The target was a DUF5666 domain-containing protein from Niastella. Its binding site was a face of β-strands, rich in small and polar side chains, bordered by a loop bearing two aspartates.

Target sequence: MAKSAKKAKPKPKPSIKTKGETVKPQALTASSLVATEAPHSQQVNIAFTFTGGLGQATAVLFRRGVLINMQSVSNSGNINFSNVQTGDVVAVNGVCAGKAVVAINTDTVPDSPEEFTAGLIIASYLIK

Starting nanobody: EVQLVESGGGLVQAGGSLRLSCVASGITVRKHPLAWYRQPPGNERDWVATIYKTVSTEADSVKGRFTVSRDNAKNTLYLQMNSLEPEDTATYYCWDYNNRIWGQGTLVTVSS

Structure prediction before any mutation:
């Protein structure tokens, strides 16, 4: 299990880790009178599907680098965050003995679903 | 093009049952994570259930009452809703996580 410290197969991509750790929230501008309303607020659902073994994962919602919310699953399940805004980042950290699929119900960078083989689940998703 | 078309909604009395269907085209339902969501009047869409491969999950508010399933031969996703309550009144949508597309929705109204 110590060897599971990585997503096993893929070599670490700077974009995944960098985007997960350093992706800045998209700047919001008040360039129009409509833009003076609060940023769009939405519910974001993250589906975790573990097959071929057990897994667990934590999703952390960051806004401009500040932790807003955090939830975890023990084996397959869904995490819901309310009041999510464009530019927020969902950081996912976990481990799976078999396969894991992370799927998000809104547009993100990078795209979901994303599949992980046995080992670490490390990903960050910028909410568009 | 991927399309999802929901059906089976309607008016039902509390305690009753309905089965919703979501017929897919342009995808094979066996291969994608798929979900049911619902949007109560005046509210945001709430997750109801997800199915992928052999795994299904349901929201706590509907566990024991709702079951998500699929029929691969008919390329159709189902939501069996039992012991319906007025709070289940909503437009129900299916969702394909891979293509990030919604169906048009089917209205379920549960009367007291």
């Amino acid at each position: 299990m110590a060897k599971s410290a990585k997503k096993a197969k893929p070599k670490p991509k700077p974009s995944i880790k960098t985007k997960g750790e350093t992706v800045k929230p998209q700047a919001l501008t008040a360039s129009s009178l409509v833009a003076t309303e609060a940023p769009h607020s939405q519910q974001v659902n993250i589906a975790f599907t573990f097959t071929g073994g057990l897994g667990q994962a934590t999703a952390v919602l960051f806004r401009r680098g500040v932790l807003i919310n955090m939830q975890s699953v023990s084996n397959s399940g869904n995490i819901n965050f309310s009041n999510v805004q464009t530019g927020d980042v969902v950081a996912v950290n976990g481990v799976c003995a078999g396969k894991a699929v992370v799927a998000i119900n809104t547009d993100t960078v990078p795209d979901s679903p994303e599949e992980f083989t046995a080992g670490l689940i490390i990903a960050s998703y910028l909410i568009k | 093009e991927v399309q999802l078309v929901e059906s089976g909604g309607g008016l039902v009395q509390a305690g009753g049952s309905l089965r919703l269907s979501c017929v897919a085209s342009g995808i094979t339902v066996r291969k994608h994570p798929l979900a049911w969501y619902r949007q109560p009047p005046g509210n945001e869409r709430d997750w109801v259930a997800t199915i992928y491969k052999t795994v299904s999950t349901e929201a706590d508010s509907v566990k024991g009452r709702f079951t998500v399933s699929r029929d691969n031969a008919k390329n159709t996703l189902y939501l069996q809703m039992n012991s319906l309550e007025p709070e289940d009144t909503a437009t129900y949508y299916c969702w394909d996580y891979n293509n990030r597309i919604w169906g048009q929705g089917t209205l379920v109204t549960v009367s007291s």

All structures and binding effects described here were computed, not measured. Numbering runs sequentially along each chain, without an antibody scheme, and every swap was in the binder.

At the start, the binder's CDR3 laid Y97 across target A47, A103, I104 and N105, while its R100 paired with target D107 and D111. CDR2 lay against target T49, V101 and S76 to N78, and framework Y37 and W47 met the target's asparagines. Each mutant was compared with the template, the best design up to that point.

The first mutant combined Y to A at position 52, T to N at 57 and N to F at 98, and was a far poorer predicted binder. It had no reliable pose. In the template, Y52 covered target T49 and V101, T57 hydrogen-bonded to target N78, and N98 touched target P113, so three separate contacts were at risk.

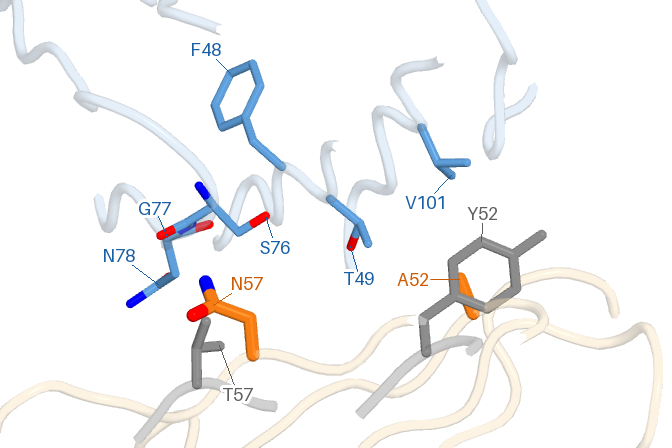
T to N at 57 and Y to A at 52 near target T49, N78 and V101, with old side chains gray, new ones orange and target residues blue. These views use one predicted model apiece and draw its polar contacts as dashes; the description keeps to bonds found in a majority of the models.

Swapping Y to F at both positions 52 and 97 was predicted to diminish binding greatly. Both rings remained, but F97 lacked the hydroxyl for a hydrogen bond to target N45, a possible reason why the model could no longer place the binder.

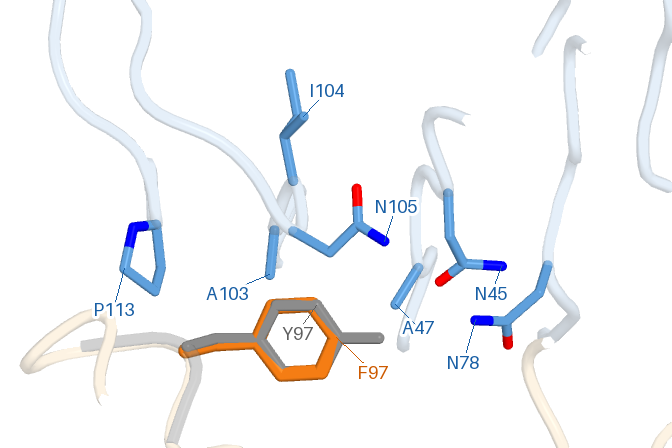
Y to F at 97, laid onto the template pose, near target N45, A47 and N105.

With Y to N at position 52, W to V at 95 and R to H at 100, the predicted effect was strongly negative. No dependable complex emerged. The swaps removed aromatic packing against target T49, V101 and N105, along with most of the charge facing the aspartates.

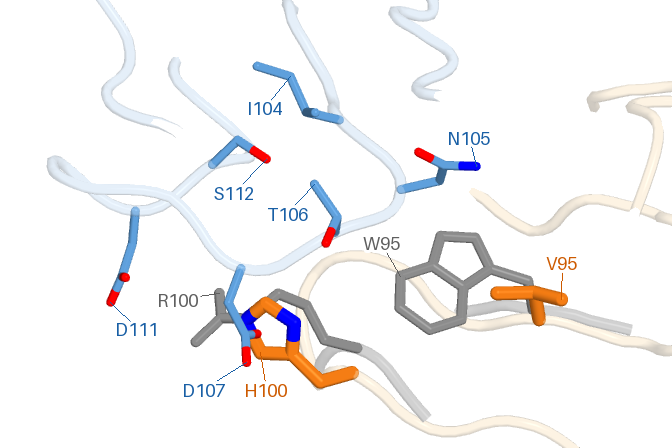
R to H at 100 and W to V at 95, laid onto the template pose, near target N105, D107 and D111.

A mutant with P to I at position 33, Y to F at 52 and V to L at 55 was much less likely to bind, by the model. The old residues had rested on target P113, T49 and V101. All the replacements were hydrophobic, and without a trustworthy pose the cause remained unclear.

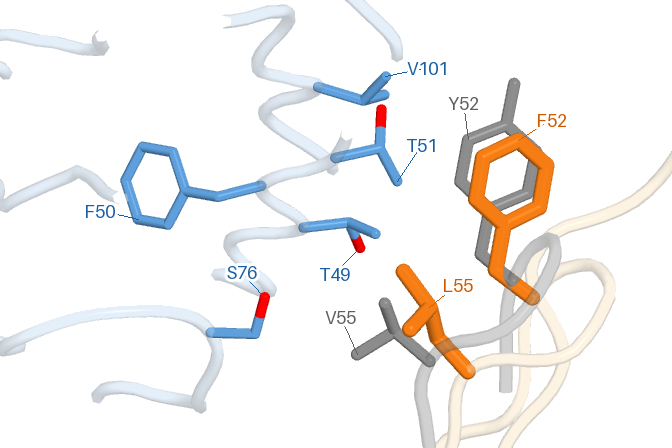
V to L at 55 and Y to F at 52 near target T49 and V101.

The single swap of Y to H at position 97 was far inferior by the score. Tyrosine had bonded to target N45 while covering A47 and A103 to N105. Histidine, shorter and more polar, probably could not do both jobs, and the binder's placement became uncertain.

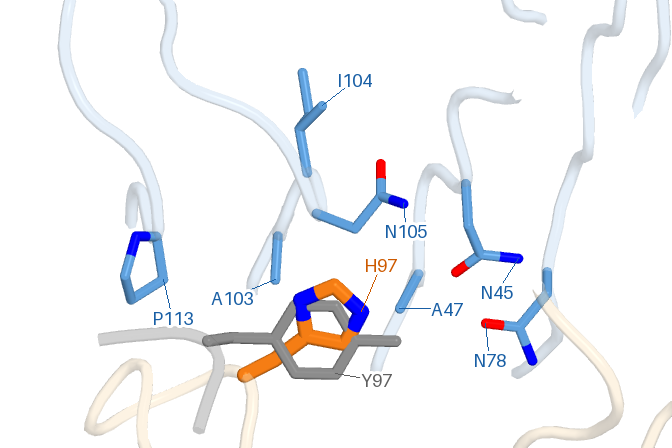
Y to H at 97 near target N45, A47, A103 and N105.

Pairing P to Q at position 33 with T to V at 50 gave a much poorer predicted binder, with no credible pose. Valine resembles threonine in shape but could not supply its hydrogen bond to target N78. Glutamine, meanwhile, replaced a compact ring against target P113 with a flexible polar chain.

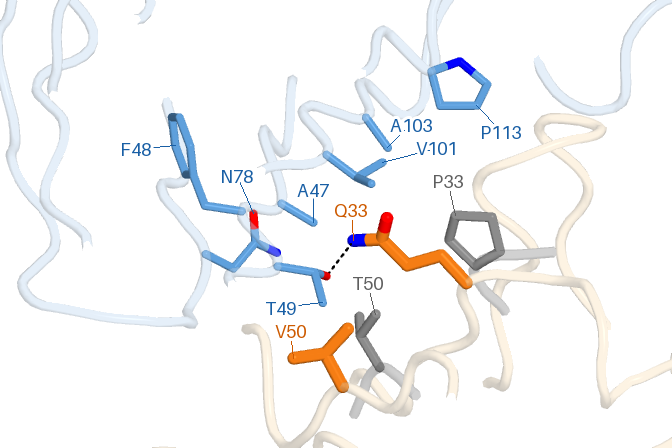
P to Q at 33 and T to V at 50 near target N78 and P113.

Together, Y to F at position 52, Y to N at 97 and N to D at 98 had a large negative predicted effect. The model found no convincing arrangement. Losing the ring at 97 may have uncovered the target's strands, and D98 brought negative charge toward an already acidic loop.

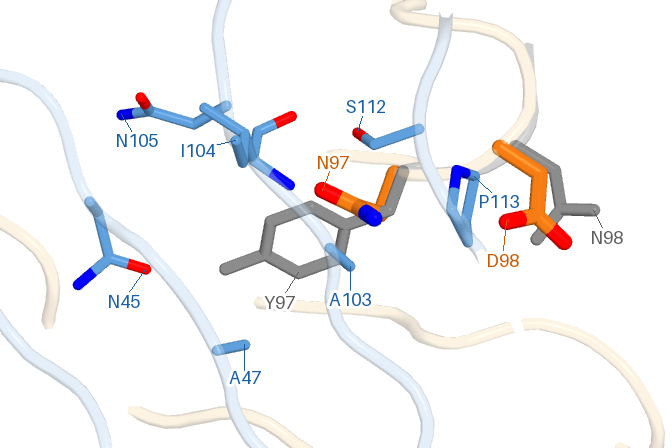
Y to N at 97 and N to D at 98, laid onto the template pose, near target N45, N105 and P113.

Swapping N to T at position 99 and R to K at 100 was predicted to boost binding. Lysine kept the salt bridge to target D111 and the hydrogen bond to the S112 backbone, but lost D107. Position 99 made no lasting contact in either form. The pose shifted, and binder K53 no longer lay near target K99, perhaps easing repulsion. Both swaps entered the template.

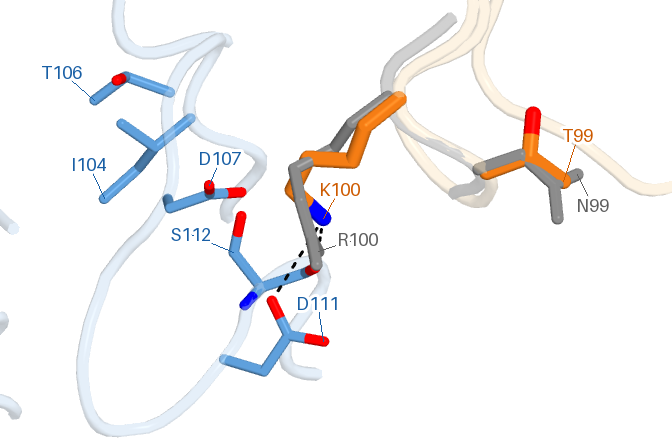
R to K at 100 and N to T at 99 near target D107, D111 and S112, with the old binder laid onto the new pose.

The combination of P to I at position 33, Y to W at 52 and Y to L at 97 was far less likely to bind, by the model. No pose was reliable. Leucine could not replace the bond from Y97 to target N45, and tryptophan may have crowded target T49 and V101.

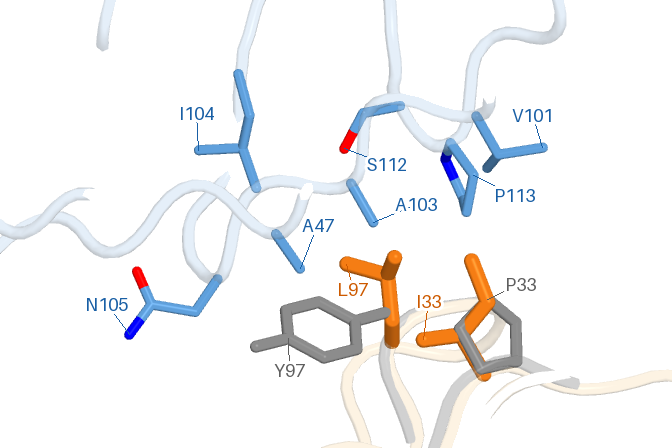
Y to L at 97 and P to I at 33, laid onto the template pose, near target A47, A103 and P113.

Changing T to S at position 57, W to T at 95 and K to Q at 100 produced a far poorer predicted binder, whose placement was unresolved. The smaller residues offered less surface to target S76, G77 and N105, and neutral glutamine could not form the salt bridge to target D111.

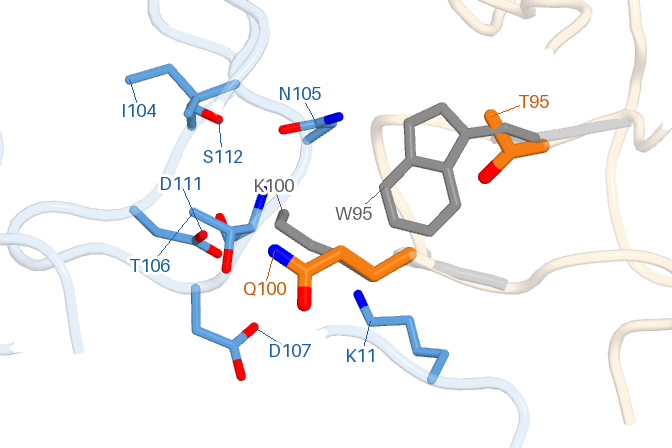
K to Q at 100 and W to T at 95, laid onto the template pose, near target N105, D111 and S112.

A lone swap of R to S at position 30 was superior by the score and was carried forward. The pose shifted, but neither side chain at this CDR1 position touched the target consistently, so the contacts did not explain the gain.

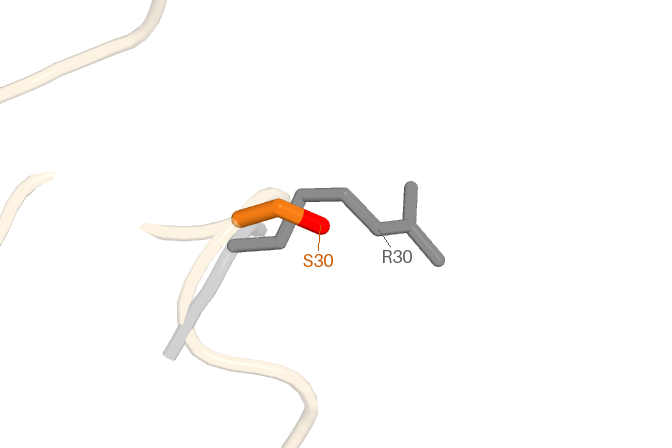
R to S at 30, with no target residue close enough to draw.

For T to D at position 28, P to I at 33 and K to R at 100, the predicted effect was positive. Position 28 made no steady contact, while I33 reached target V101 as well as P113. R100 paired with target D107 instead of D111 and kept the S112 backbone bond. Elsewhere, binder Y97 gained a hydrogen bond to target N78, and binder K53 left target T51. All three swaps joined the template, their separate contributions unknown.

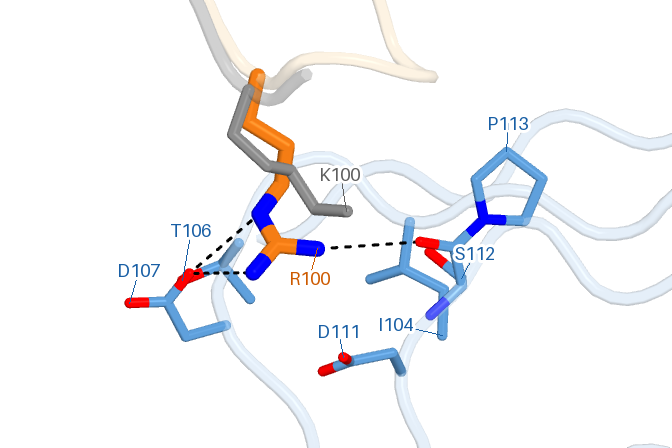
K to R at 100 near target D107, D111 and S112.

The mutant carrying T to V at position 57, Y to F at 97 and N to D at 98 was greatly inferior by the score. In a shifted pose, V57 and F97 preserved the old packing, but the hydrogen bonds from 97 to target N45 and N78 vanished. D98 only grazed target P113, and binder Y37 lost its bond to target N105. Packing alone seemed insufficient on this asparagine-rich surface.

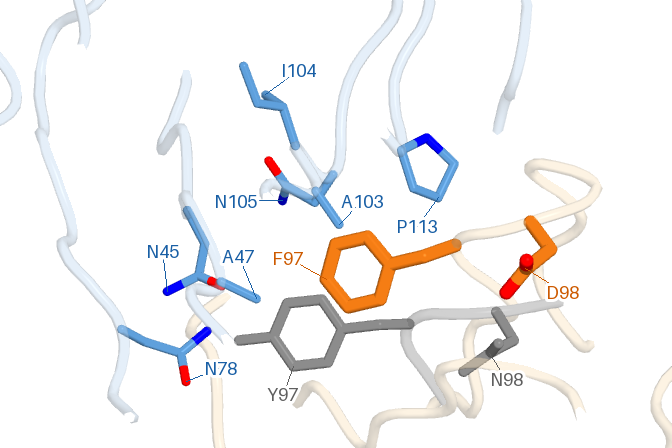
Y to F at 97 and N to D at 98 near target N45, N78 and P113.

Swapping Y to F at position 52 and W to F at 95 gave a better predicted binder, which became the template. F52 still covered target T49 and V101, and F95 still met target N105. As the pose adjusted, binder R100 gained contact with target T106, while binder I33 lost target V101. Unlike Y97, Y52 had made no hydrogen bond to the target, which may be why its hydroxyl was dispensable here.

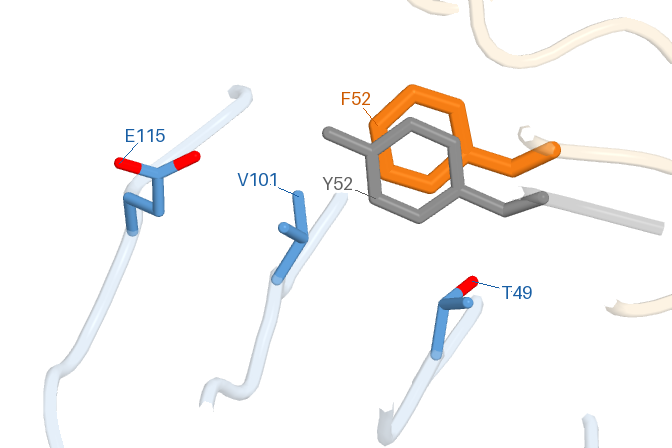
Y to F at 52 near target T49, V101 and E115.

On its own, F to I at position 52 was predicted to diminish binding. Isoleucine touched target T49 but not V101, and the shifted binder lost the bond from its T50 to target N78. A ring apparently spanned this patch better than a branched chain.

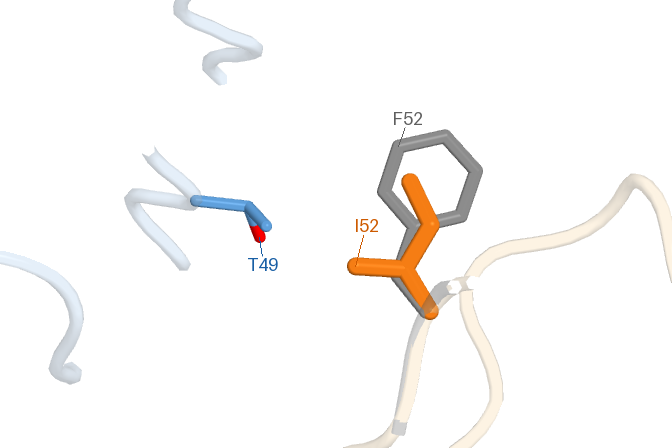
F to I at 52 near target T49, with the old binder laid onto the new pose.

With I to F at position 33, V to L at 55 and F to Y at 95, the nanobody was much less likely to bind, by the model. Each swap enlarged a residue already touching the target, at P113, T49 and N105 respectively. Crowding was plausible, though there was no dependable pose to confirm it.

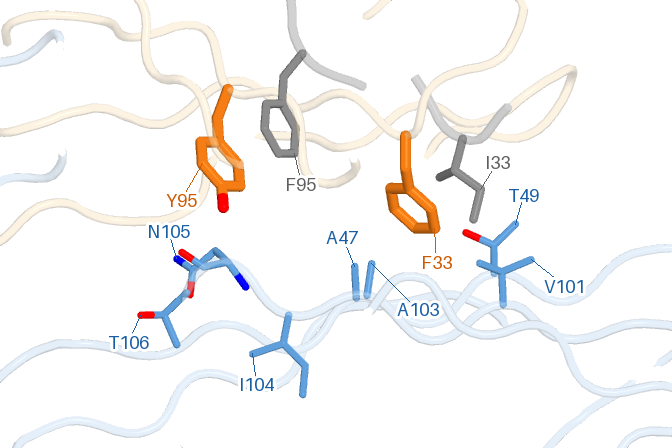
I to F at 33 and F to Y at 95 near target V101, A103 and N105.

The pair T to L at position 57 and R to Y at 100 had a strongly negative predicted effect and left no credible complex. Tyrosine could not reproduce the template's salt bridges to target D107 and D111, and leucine may have fitted poorly against target S76 and G77.

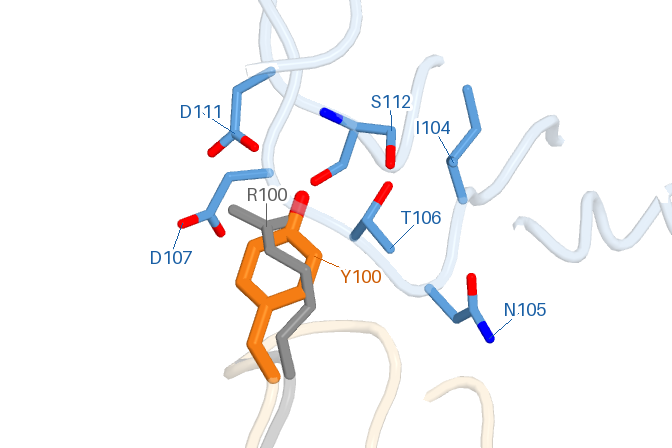
R to Y at 100, laid onto the template pose, near target D107, D111 and S112.

Changing only R to N at position 100 made a far poorer predicted binder. Both salt bridges and the bond to the target's S112 backbone disappeared. The binder adopted a different pose, with N100 merely brushing target Q43, N45 and N80, suggesting that a long cation had anchored it to the acidic loop.

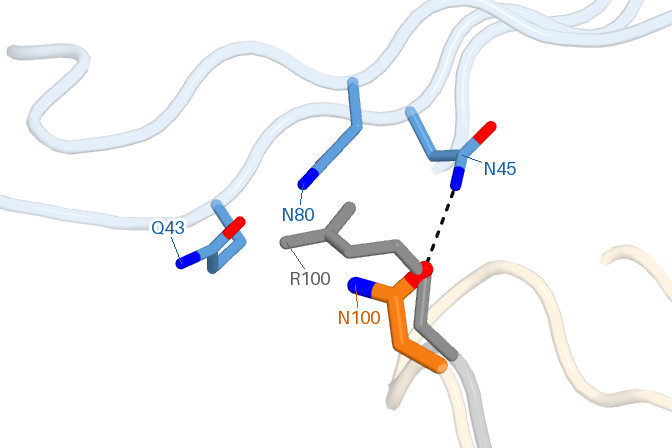
R to N at 100 near target Q43, N45 and N80, with the old binder laid onto the new pose.

Combining V to L at position 55 with F to W at 95 was predicted to diminish binding sharply. The old residues had met target T49 and N105, and the mutant could not be placed reliably. Earlier templates had tolerated W95, which cast suspicion on leucine, although that swap was never tested alone and W95 might instead have suited F52 poorly.

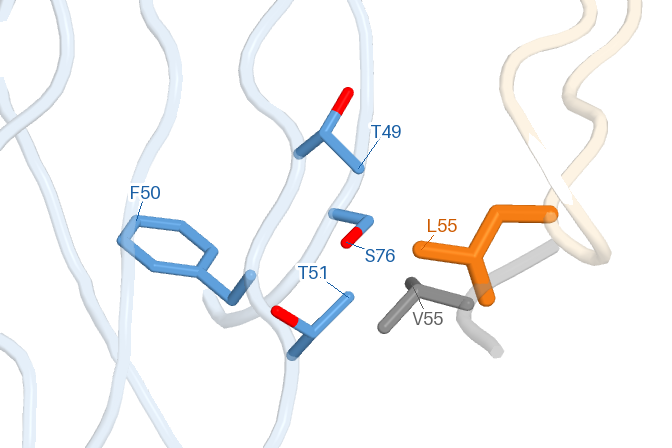
V to L at 55 near target T49, T51 and S76.

The best design overall was a far better predicted binder than the start. It carried T to D at 28, R to S at 30, P to I at 33, Y to F at 52, W to F at 95 and N to T at 99, and its interface was modelled with confidence.

Final sequence: EVQLVESGGGLVQAGGSLRLSCVASGIDVSKHILAWYRQPPGNERDWVATIFKTVSTEADSVKGRFTVSRDNAKNTLYLQMNSLEPEDTATYYCFDYNTRIWGQGTLVTVSS

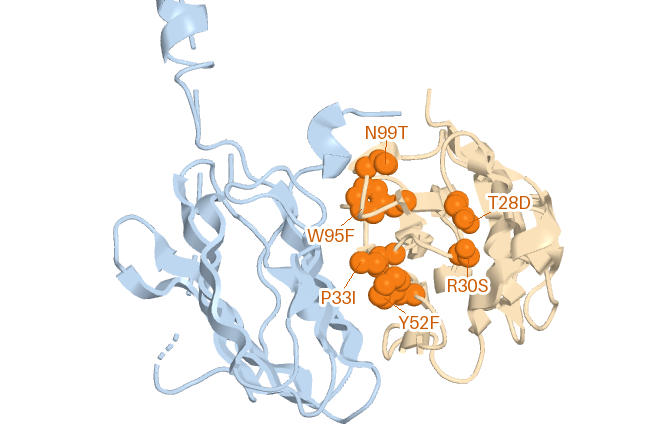
The final complex, with the target pale blue, the binder pale orange and side chains differing from the start as orange spheres.

Against this target, the predictions favored tyrosine at binder position 97, packing on the strands and bonding to target N45 and N78, and arginine or lysine at 100, facing the acidic loop. They also favored an aromatic ring at 52 across target T49 and V101, with phenylalanines at 52 and 95 the best pair tried. Binder Y37, W47 and T50 engaged the target's asparagines, while I33, V55, T57 and N98 supplied the surrounding packing. The model disfavored replacing Y97, neutralizing position 100 and removing the ring at 52. Less certainly, since these swaps came only in combinations, it disfavored leucine at 55, aspartate at 98 and small residues at 95.